Nanobody variants against a phosphotransferase system EIIB protein

The target was the phosphotransferase system EIIB component type 2/3 domain-containing protein from the Terrabacteria group.

Target sequence: MSKKTIIVACASSMITSTMAANKIREIAKTNGLPEPRILQLKFSEVAGALESNQIDFIVPTGKLQENVTKGIKVIPGTPFVTGVNEEKSESLVLEALKELD

Starting nanobody, numbered sequentially along the chain: EVQLVESGGGVVQPGGSLRLSCAASGFPLSYMLNYWYRQAAGIERELIASILYAGKLRYVDSVKGRFTISRDNSENTMYLQMNSLRAEDTGLYYCAALLFSPDSDDVYWGQGTLVTVSS

Here is the predicted structure of the unmutated complex.
């Protein structure tokens, strides 16, 4: 399985994106998958990053406008911040990390 | 105007215990996500313990079983009980509170309190 490149995005503070990024790294490690390359960005930076990077999926820790994501897969990251309903987002992240090129 | 003030840092021998306090004013901690961070010299600030929603507690592996985060809502104060302290626990300890919403993630920090573990 190839290494994934992921945007983890937050509104303004890097605390929530760091929490989500750490959870994603834990999921990869626990399942024996390559450590992903993670770009921790603010929502305002996502559009620019998509123009200059090949991104496998996006994990926002809040509301990210659909027109910004340009059809790239979005997995909710808010559960990793709040601790509420984490299982679905964990499962979606795991599936995305396992996807073949 | 959320303000956080840490106290309880000091010098302790290996194997000893300290209890850090973080008194909050201006807004209830119970409506926020609550954290303790630490920073050793020459290292980036590290999240070590969290109180998430529904009272869910989270710890990094290096402190699990030794440190306990808690909150007293009537005093609007969070705590970090540190037991079985080791030299590598030496550092500046910060409390933080996050007022989280879909559009905002405002973070409030304390000033830090120094913990020194030495023989």
């Amino acid at each position: 399985m190839s290494k994934k490149t992921i945007i983890v995005a937050c509104a303004s503070s890097m605390i929530t994106s760091t929490m989500a990024a750490n959870k994603i790294r834990e999921i990869a490690k626990t399942n024996g998958l390559p450590e992903p390359r993670i770009l921790q960005l603010k929502f305002s930076e996502v559009a620019g990053a998509l123009e200059s990077n090949q991104i496998d999926f996006i994990v926002p820790t809040g509301k990210l406008q659909e027109n910004v994501t340009k059809g790239i897969k979005v997995i909710p990251g808010t559960p990793f911040v709040t601790g509420v309903n984490e299982e679905k987002s964990e499962s979606l992240v795991l599936e995305a990390l396992k996807e073949l090129d | 105007e959320v303000q956080l003030v840490e106290s309880g840092g000091g010098v302790v021998q290996p194997g000893g215990s300290l209890r850090l306090s973080c008194a909050a004013s201006g807004f209830p901690l119970s409506y926020m996500l609550n954290y303790w961070y630490r920073q050793a010299a020459g290292i980036e600030r590290e999240l070590i313990a969290s109180i998430l929603y529904a009272g869910k507690l989270r710890y990094v592996d290096s402190v699990k079983g030794r440190f306990t985060i808690s909150r007293d809502n009537s005093e609007n104060t969070m705590y970090l009980q540190m037991n079985s302290l080791r030299a590598e626990d030496t550092g500046l300890y910060y409390c933080a509170a996050l007022l989280f919403s879909p559009d905002s993630d405002d973070v409030y920090w304390g000033q830090g309190t120094l913990v020194t573990v030495s023989s």

All structures and outcomes here were computed rather than measured, and real binding may differ.

1. D105E lengthened the binder's CDR3 Asp105, which lay against target Ala11, Ser12 and Ser13 and hydrogen-bonded to both serines and Thr16. Modelled in the complex, this variant was seemingly a far stronger binder, and it became the template, the design on which further replacements were made. Glu105 gave up Ser12 but kept the bonds to Ser13 and Thr16 and now packed against Thr16. The longer reach probably seated the carboxylate more comfortably where the target loop meets a helix.

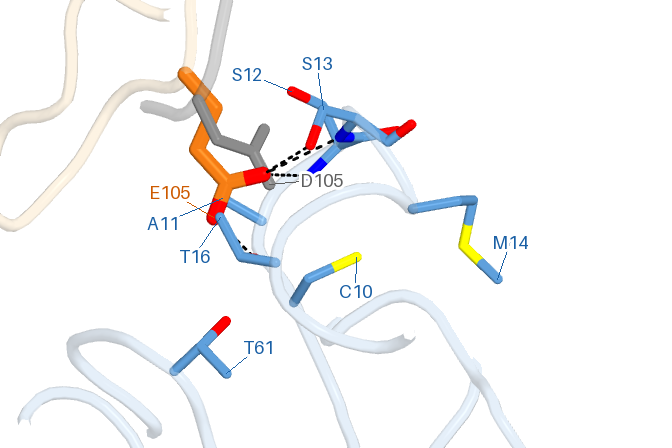
D105E, with the old side chain gray, the new one orange and target residues, including Ala11, Ser12, Ser13 and Thr16, blue. The close-ups each come from a single predicted structure, whose polar contacts are dashed; the text counts only contacts that most of the models share.

2. Y53S/F100T/E105T shortened binder Tyr53, which touched target Thr82; Phe100, which covered target Thr16, Thr78, Val81 and Thr82; and the new glutamate. The variant was predicted to stick far worse than the template and was dropped. It could not be placed reliably on the target. Lost nonpolar surface and the missing carboxylate may both have mattered, but their effects could not be separated.

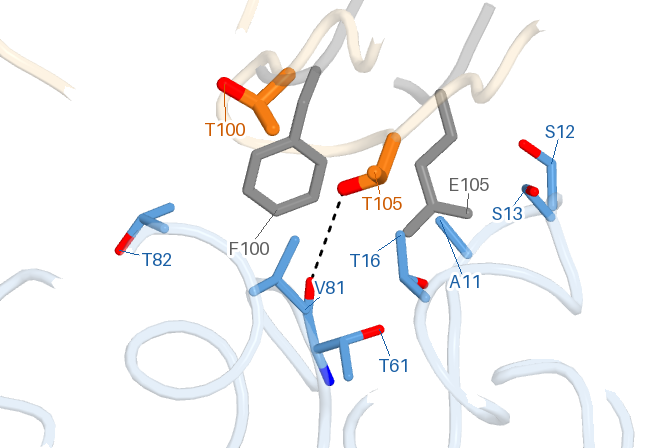
E105T and F100T, with target Ser12, Ser13, Thr16, Val81 and Thr82.

3. A54S/F100W changed CDR2 Ala54, which had no persistent contact, and enlarged binder Phe100 beside target Thr78 and Val81. The pair made for a better predicted binder and was carried forward. Ser54 hydrogen-bonded to the target backbone at Thr82 and Gly83, while Trp100 bonded to that of Thr61 and still covered Thr78 and Val81. Binder Lys56 also gained a bond to the Gly83 backbone, and binder Asp61 a salt bridge to target Lys29. Each new side chain brought a hydrogen-bond donor, so either could have helped.

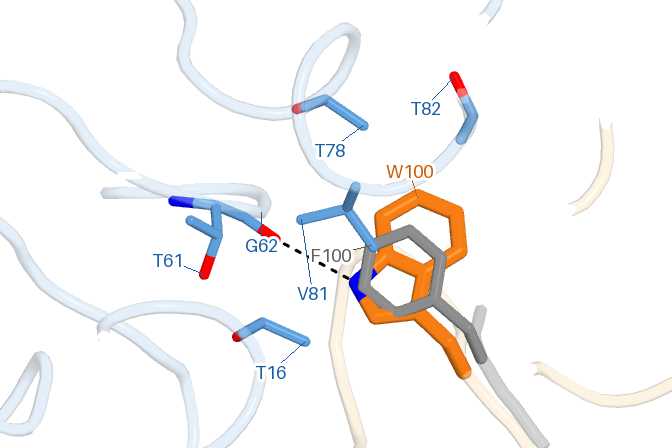
F100W among target Thr16, Thr61, Thr78 and Val81.

4. L52I moved the branch point of CDR2 Leu52, which rested on target Met19, Thr82 and Gly83. The modelled variant appeared weaker, so leucine stayed. Ile52 retained only Met19, and binder residues 53, 54 and 56 lost hydrogen bonds to the target backbone at Thr82 and Gly83. Branching close to the main chain probably disturbed the fit of CDR2 along that stretch.

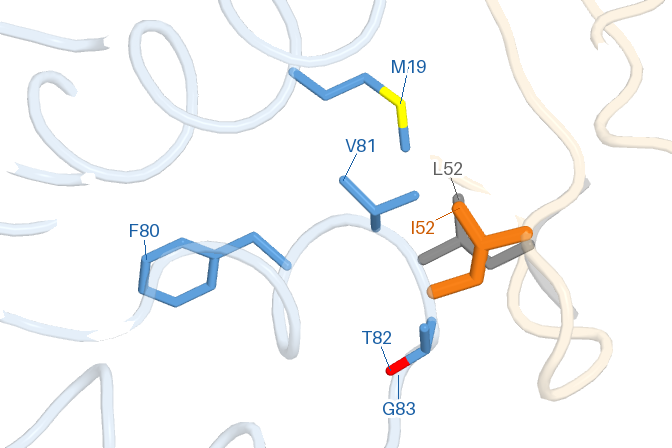
L52I beside target Met19 and Phe80 through Gly83.

5. L52I/Y53T/R58Y combined the same replacement with changes to binder Tyr53, on target Thr82, and binder Arg58, which paired with target Glu86 near the like-charged Lys23. This binder was expected to hold less well than the template and was set aside. Tyr58 bonded to target Asn22, but Ile52 made only glancing contacts, Thr53 made no lasting ones, and the bonds to target Gly83 disappeared. L52I alone might account for the decline.

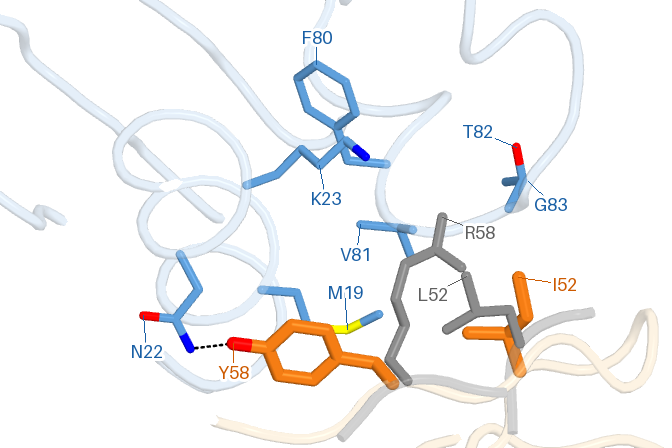
L52I and R58Y, with target Met19, Asn22, Lys23, Thr82 and Gly83.

6. K56P removed the CDR2 lysine that formed a salt bridge with target Glu86 and both touched and hydrogen-bonded to Gly83. It made for a far worse binder in the prediction and was not kept. Pro56 had no stable partner, and binder Leu52 came away from target Thr82 and Gly83. Proline restricts the backbone and lacks an amide hydrogen, so it may have distorted the CDR2 turn.

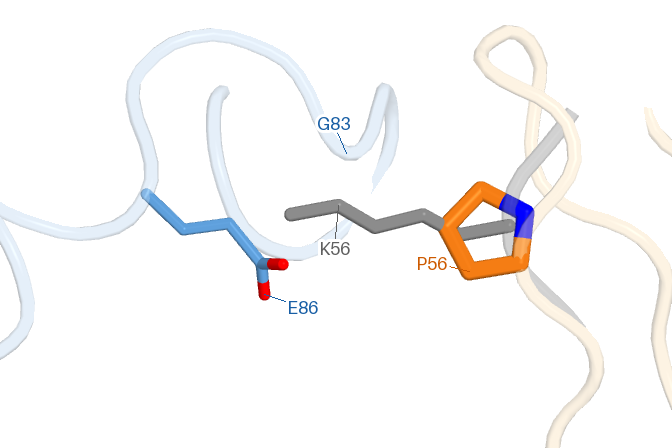
K56P near target Gly83 and Glu86.

7. L52Y put an aromatic ring where binder Leu52 met target Met19, Thr82 and Gly83. In the modelled complex it looked a much weaker binder, and the template stood. Tyr52 kept those partners and added Val81, while binder Lys56 lost its bond to Gly83. Crowding is plausible, though the contacts hardly explain so large a drop.

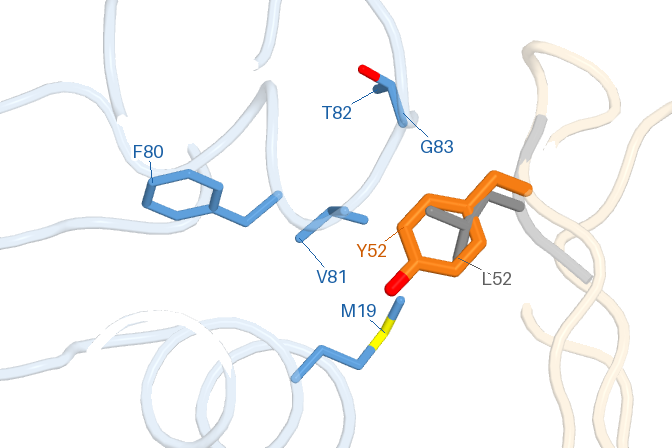
L52Y with target Met19, Val81, Thr82 and Gly83.

8. Y35F/Y53L/D103E altered CDR1 Tyr35, on target Ile15 and Met19; binder Tyr53, on target Thr82; and CDR3 Asp103, which grazed target Ala11 and Lys63. The variant was predicted to stick better than the template and replaced it. All the new residues made essentially the old contacts, leaving the gain unexplained. Removing a hydroxyl beside the nonpolar Ile15 and Met19 could have helped, but that replacement was not tested alone.

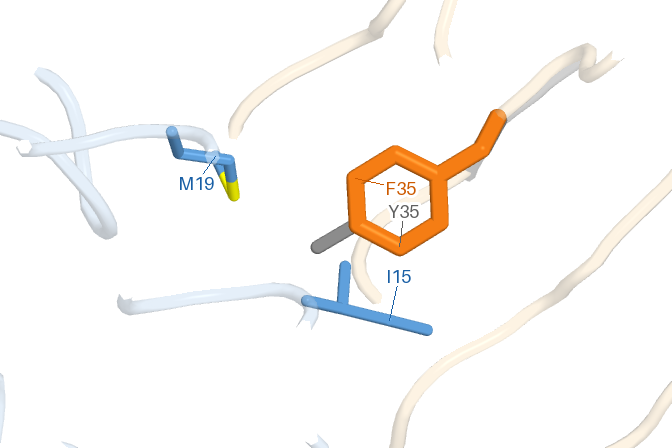
Y35F facing target Ile15 and Met19.

9. F35I exchanged the binder's new ring, still on target Ile15 and Met19, for a smaller aliphatic group. This made for a better computed binder and was retained. Ile35 touched only Ile15, but binder Leu33 now reached Met19 and binder Tyr37 closed onto Ile15. Less bulk apparently let the neighbours settle around this target helix.

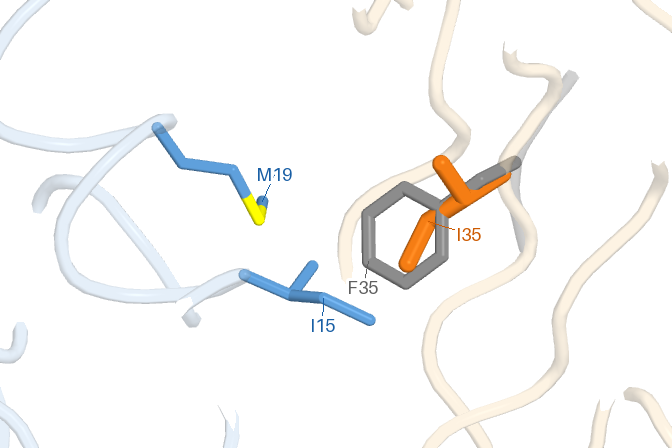
F35I beside target Ile15 and Met19.

10. K56H replaced binder Lys56, whose contact in this template was the salt bridge to target Glu86. As modelled, the variant seemed about equal as a binder, and lysine remained. His56 only brushed Glu86. The bridge therefore looked dispensable, which suggested that proline's penalty had come from its backbone effects.

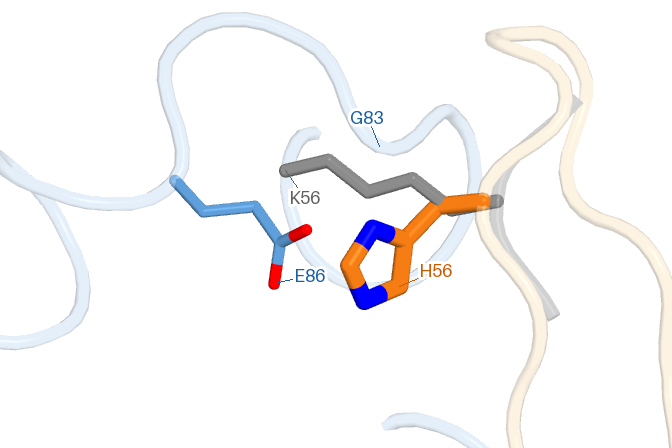
K56H with target Gly83 and Glu86.

11. L33T/S50F/W100H changed binder Leu33, on target Met19 and Val81; Ser50, scarcely reaching that methionine; and Trp100, on target Thr61, Thr78, Val81 and Thr82. The binder was expected to stick far less well and was discarded. Thr33 and Phe50 both met Met19, but Thr33 lacked the Val81 contact. His100 kept Val81 and the Thr61 bond, trading Thr78 and Thr82 for Thr16. Binder Ile35 and Tyr37 left target Ile15, and binder Leu47 left target Thr18. Disrupted nonpolar packing was the likely cause, though no single replacement could be blamed.

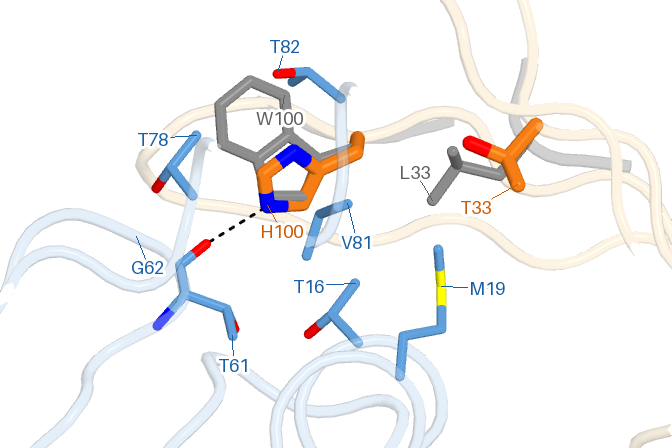
W100H and L33T among target Thr16, Met19, Thr61, Thr78 and Val81.

12. E103Y replaced CDR3 Glu103, which only skimmed target Ala11 and Lys63. Predicted binding was essentially unchanged, and the template was kept. Tyr103 lay against Lys63, but this position was probably too peripheral for the added packing to matter.

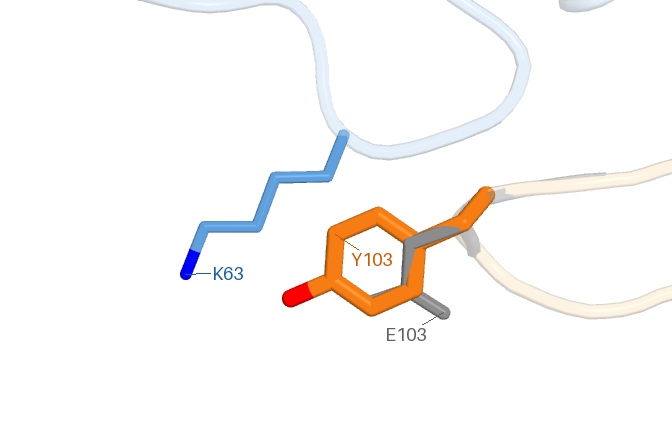
E103Y next to target Lys63.

13. S54N enlarged binder Ser54, which bonded to the target backbone at Thr82 and Gly83. The modelled variant seemed no different as a binder, so serine stayed. Asn54 still bonded to both, while the main-chain bond from binder Leu53 shifted from target Thr82 to Val81. Another small polar residue could apparently do the same job.

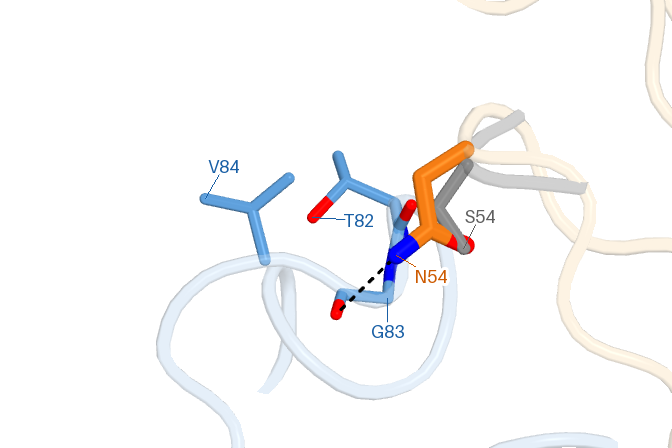
S54N alongside target Thr82, Gly83 and Val84.

14. L52M/L53W replaced binder Leu52, on target Val81 through Gly83, and its neighbour Leu53, on target Thr82. The variant was computed to hold worse than the template and went no further. Met52 added target Phe80, and Trp53 preserved the packing and main-chain bond at Thr82. These contacts did not explain the loss, and either replacement could have caused it.

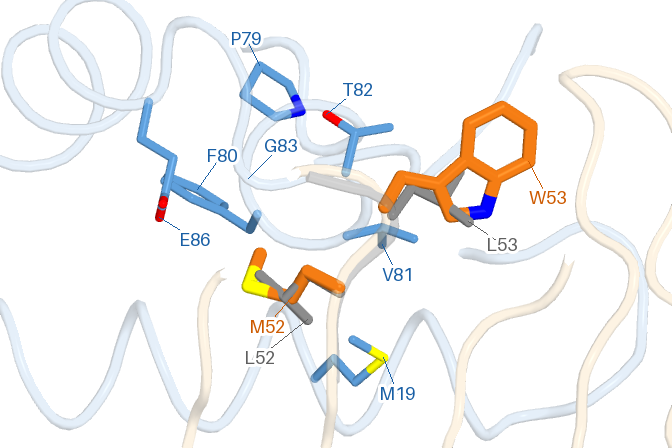
L52M and L53W, with target Met19 and Pro79 through Gly83.

15. S54D introduced a charge where binder Ser54 bonded to target Thr82 and Gly83. It made for much the same predicted binder and was not adopted. Asp54 touched both and kept its main-chain bond to Thr82, but lost serine's other hydrogen bonds. Binder Leu53 again switched its bond to target Val81, and binder Leu52 left Gly83. Main-chain pairing at position 54 thus seemed to matter more than any particular side-chain bond.

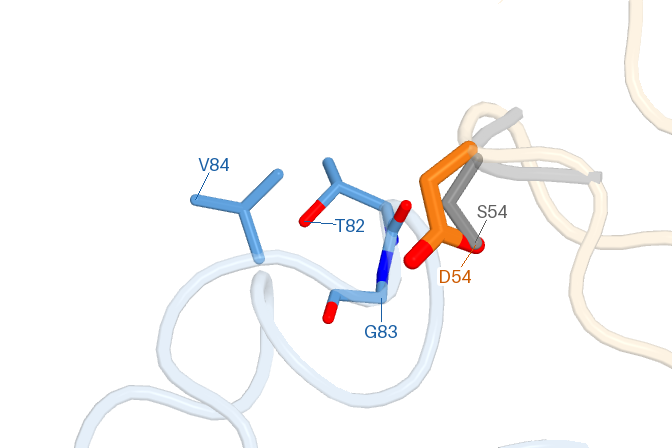
S54D beside target Thr82, Gly83 and Val84.

16. E105Y replaced the binder glutamate that hydrogen-bonded to target Ser12, Ser13 and Thr16. In the model this was a far weaker binder, and glutamate stayed. Tyr105 packed against target Ser13, Ile15 and Thr16 but bonded only to Ser13, and binder Ile35 and Tyr37 lost Ile15. A loop offering backbone amides and hydroxyls probably suits a carboxylate much better than a bulky neutral ring.

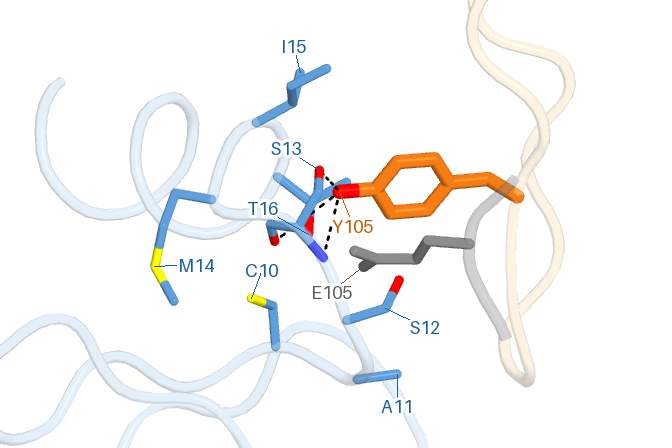
E105Y at target residues Cys10 through Thr16.

17. R58W removed the CDR2 arginine that paired with target Glu86 while lying near target Lys23. The variant was predicted to stick about as well as the template, which stood. Trp58 rested on target Asn22 and Glu26 and hydrogen-bonded to the latter. Those contacts, with relief of the repulsion from Lys23, may have offset the lost salt bridge.

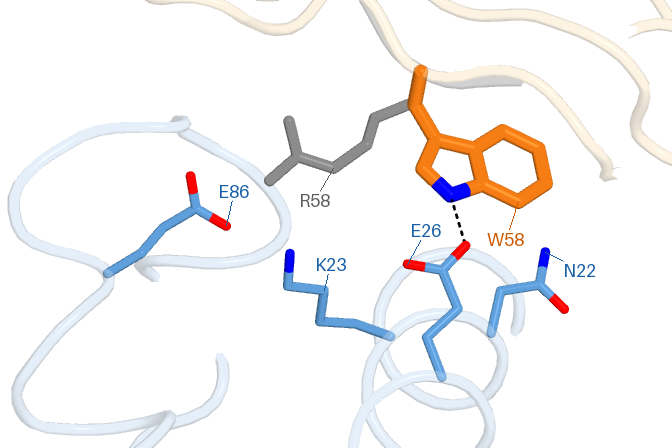
R58W among target Asn22, Lys23, Glu26 and Glu86.

18. R58Q/W100F/E105D neutralized binder Arg58, a partner of target Glu86, and restored the starting residues at Trp100, bonded to target Thr61, and Glu105, bonded to the target's serine loop. Together they made for a worse predicted binder and were dropped. Gln58 made only faint contacts, Phe100 packed broadly without the Thr61 bond, and Asp105 bonded to Ser12, Ser13 and Thr16 without packing on Thr16. The first variant pointed to the shorter acid as a likely contributor.

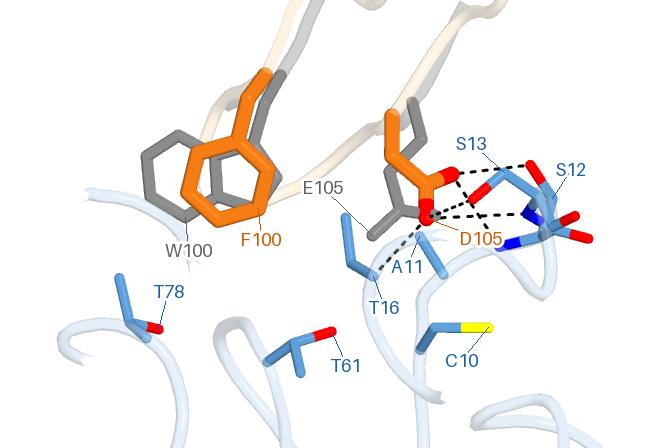
E105D and W100F, with target Ser12, Ser13, Thr16, Thr61 and Thr78.

19. R58Y, now on its own, replaced binder Arg58 near target Glu86 and Lys23. The modelled variant seemed about as strong a binder, and arginine was kept. Tyr58 packed against and hydrogen-bonded to target Glu26, which also came near the like-charged binder Asp61. As with tryptophan, one modest interaction apparently substituted for another.

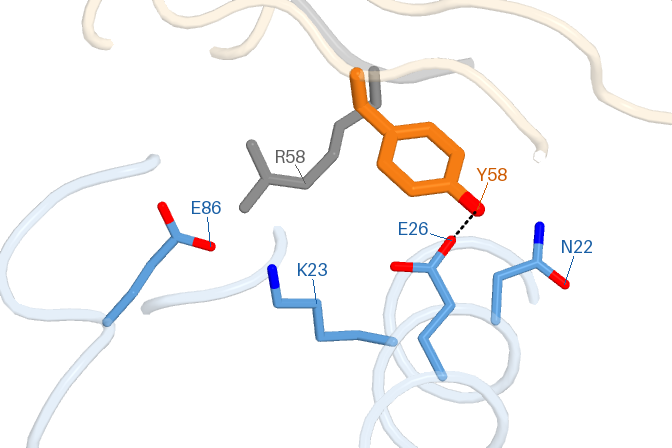
R58Y near target Asn22, Lys23, Glu26 and Glu86.

The best design was variant 9, carrying Y35I/Y53L/A54S/F100W/D103E/D105E relative to the start. It was predicted to bind far better than the starting nanobody, with a confidently modelled interface.

Final sequence: EVQLVESGGGVVQPGGSLRLSCAASGFPLSYMLNIWYRQAAGIERELIASILLSGKLRYVDSVKGRFTISRDNSENTMYLQMNSLRAEDTGLYYCAALLWSPESEDVYWGQGTLVTVSS

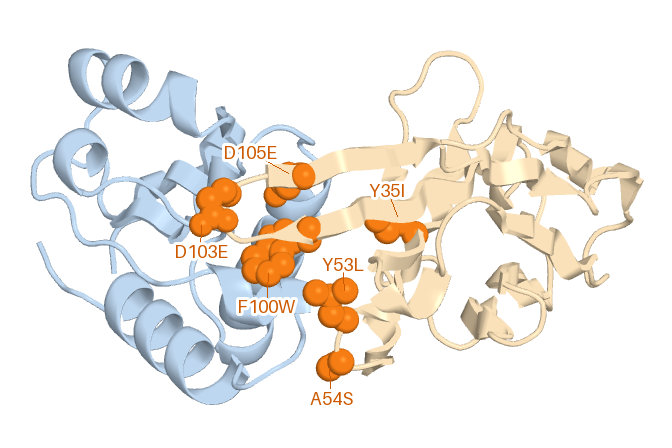
The whole final complex, with the target pale blue, the binder pale orange and side chains that differ from the start as orange spheres.

The predictions favored a binder that engaged three parts of this target. At target Ala11 through Thr16, they preferred glutamate at binder position 105, well ahead of the shorter aspartate or aromatic tyrosine. Around target Ile15 and Met19, they favored nonpolar packing from binder Leu33, Ile35, Tyr37, Leu98, Val107 and Trp109, with isoleucine better than phenylalanine at 35. Along target Thr78 through Gly83, they favored leucine at binder position 52 and main-chain pairing from 53 and 54, with a small polar residue at 54. Binder Trp100 covered the same stretch while bonding to target Thr61, although its benefit was never isolated.

Binder positions 58 and 103 tolerated aromatic replacements, and neither salt bridge to target Glu86 seemed individually necessary. The predictions argued against proline at 56, isoleucine or tyrosine at 52, and combinations that shrank residue 100 along with other interface side chains.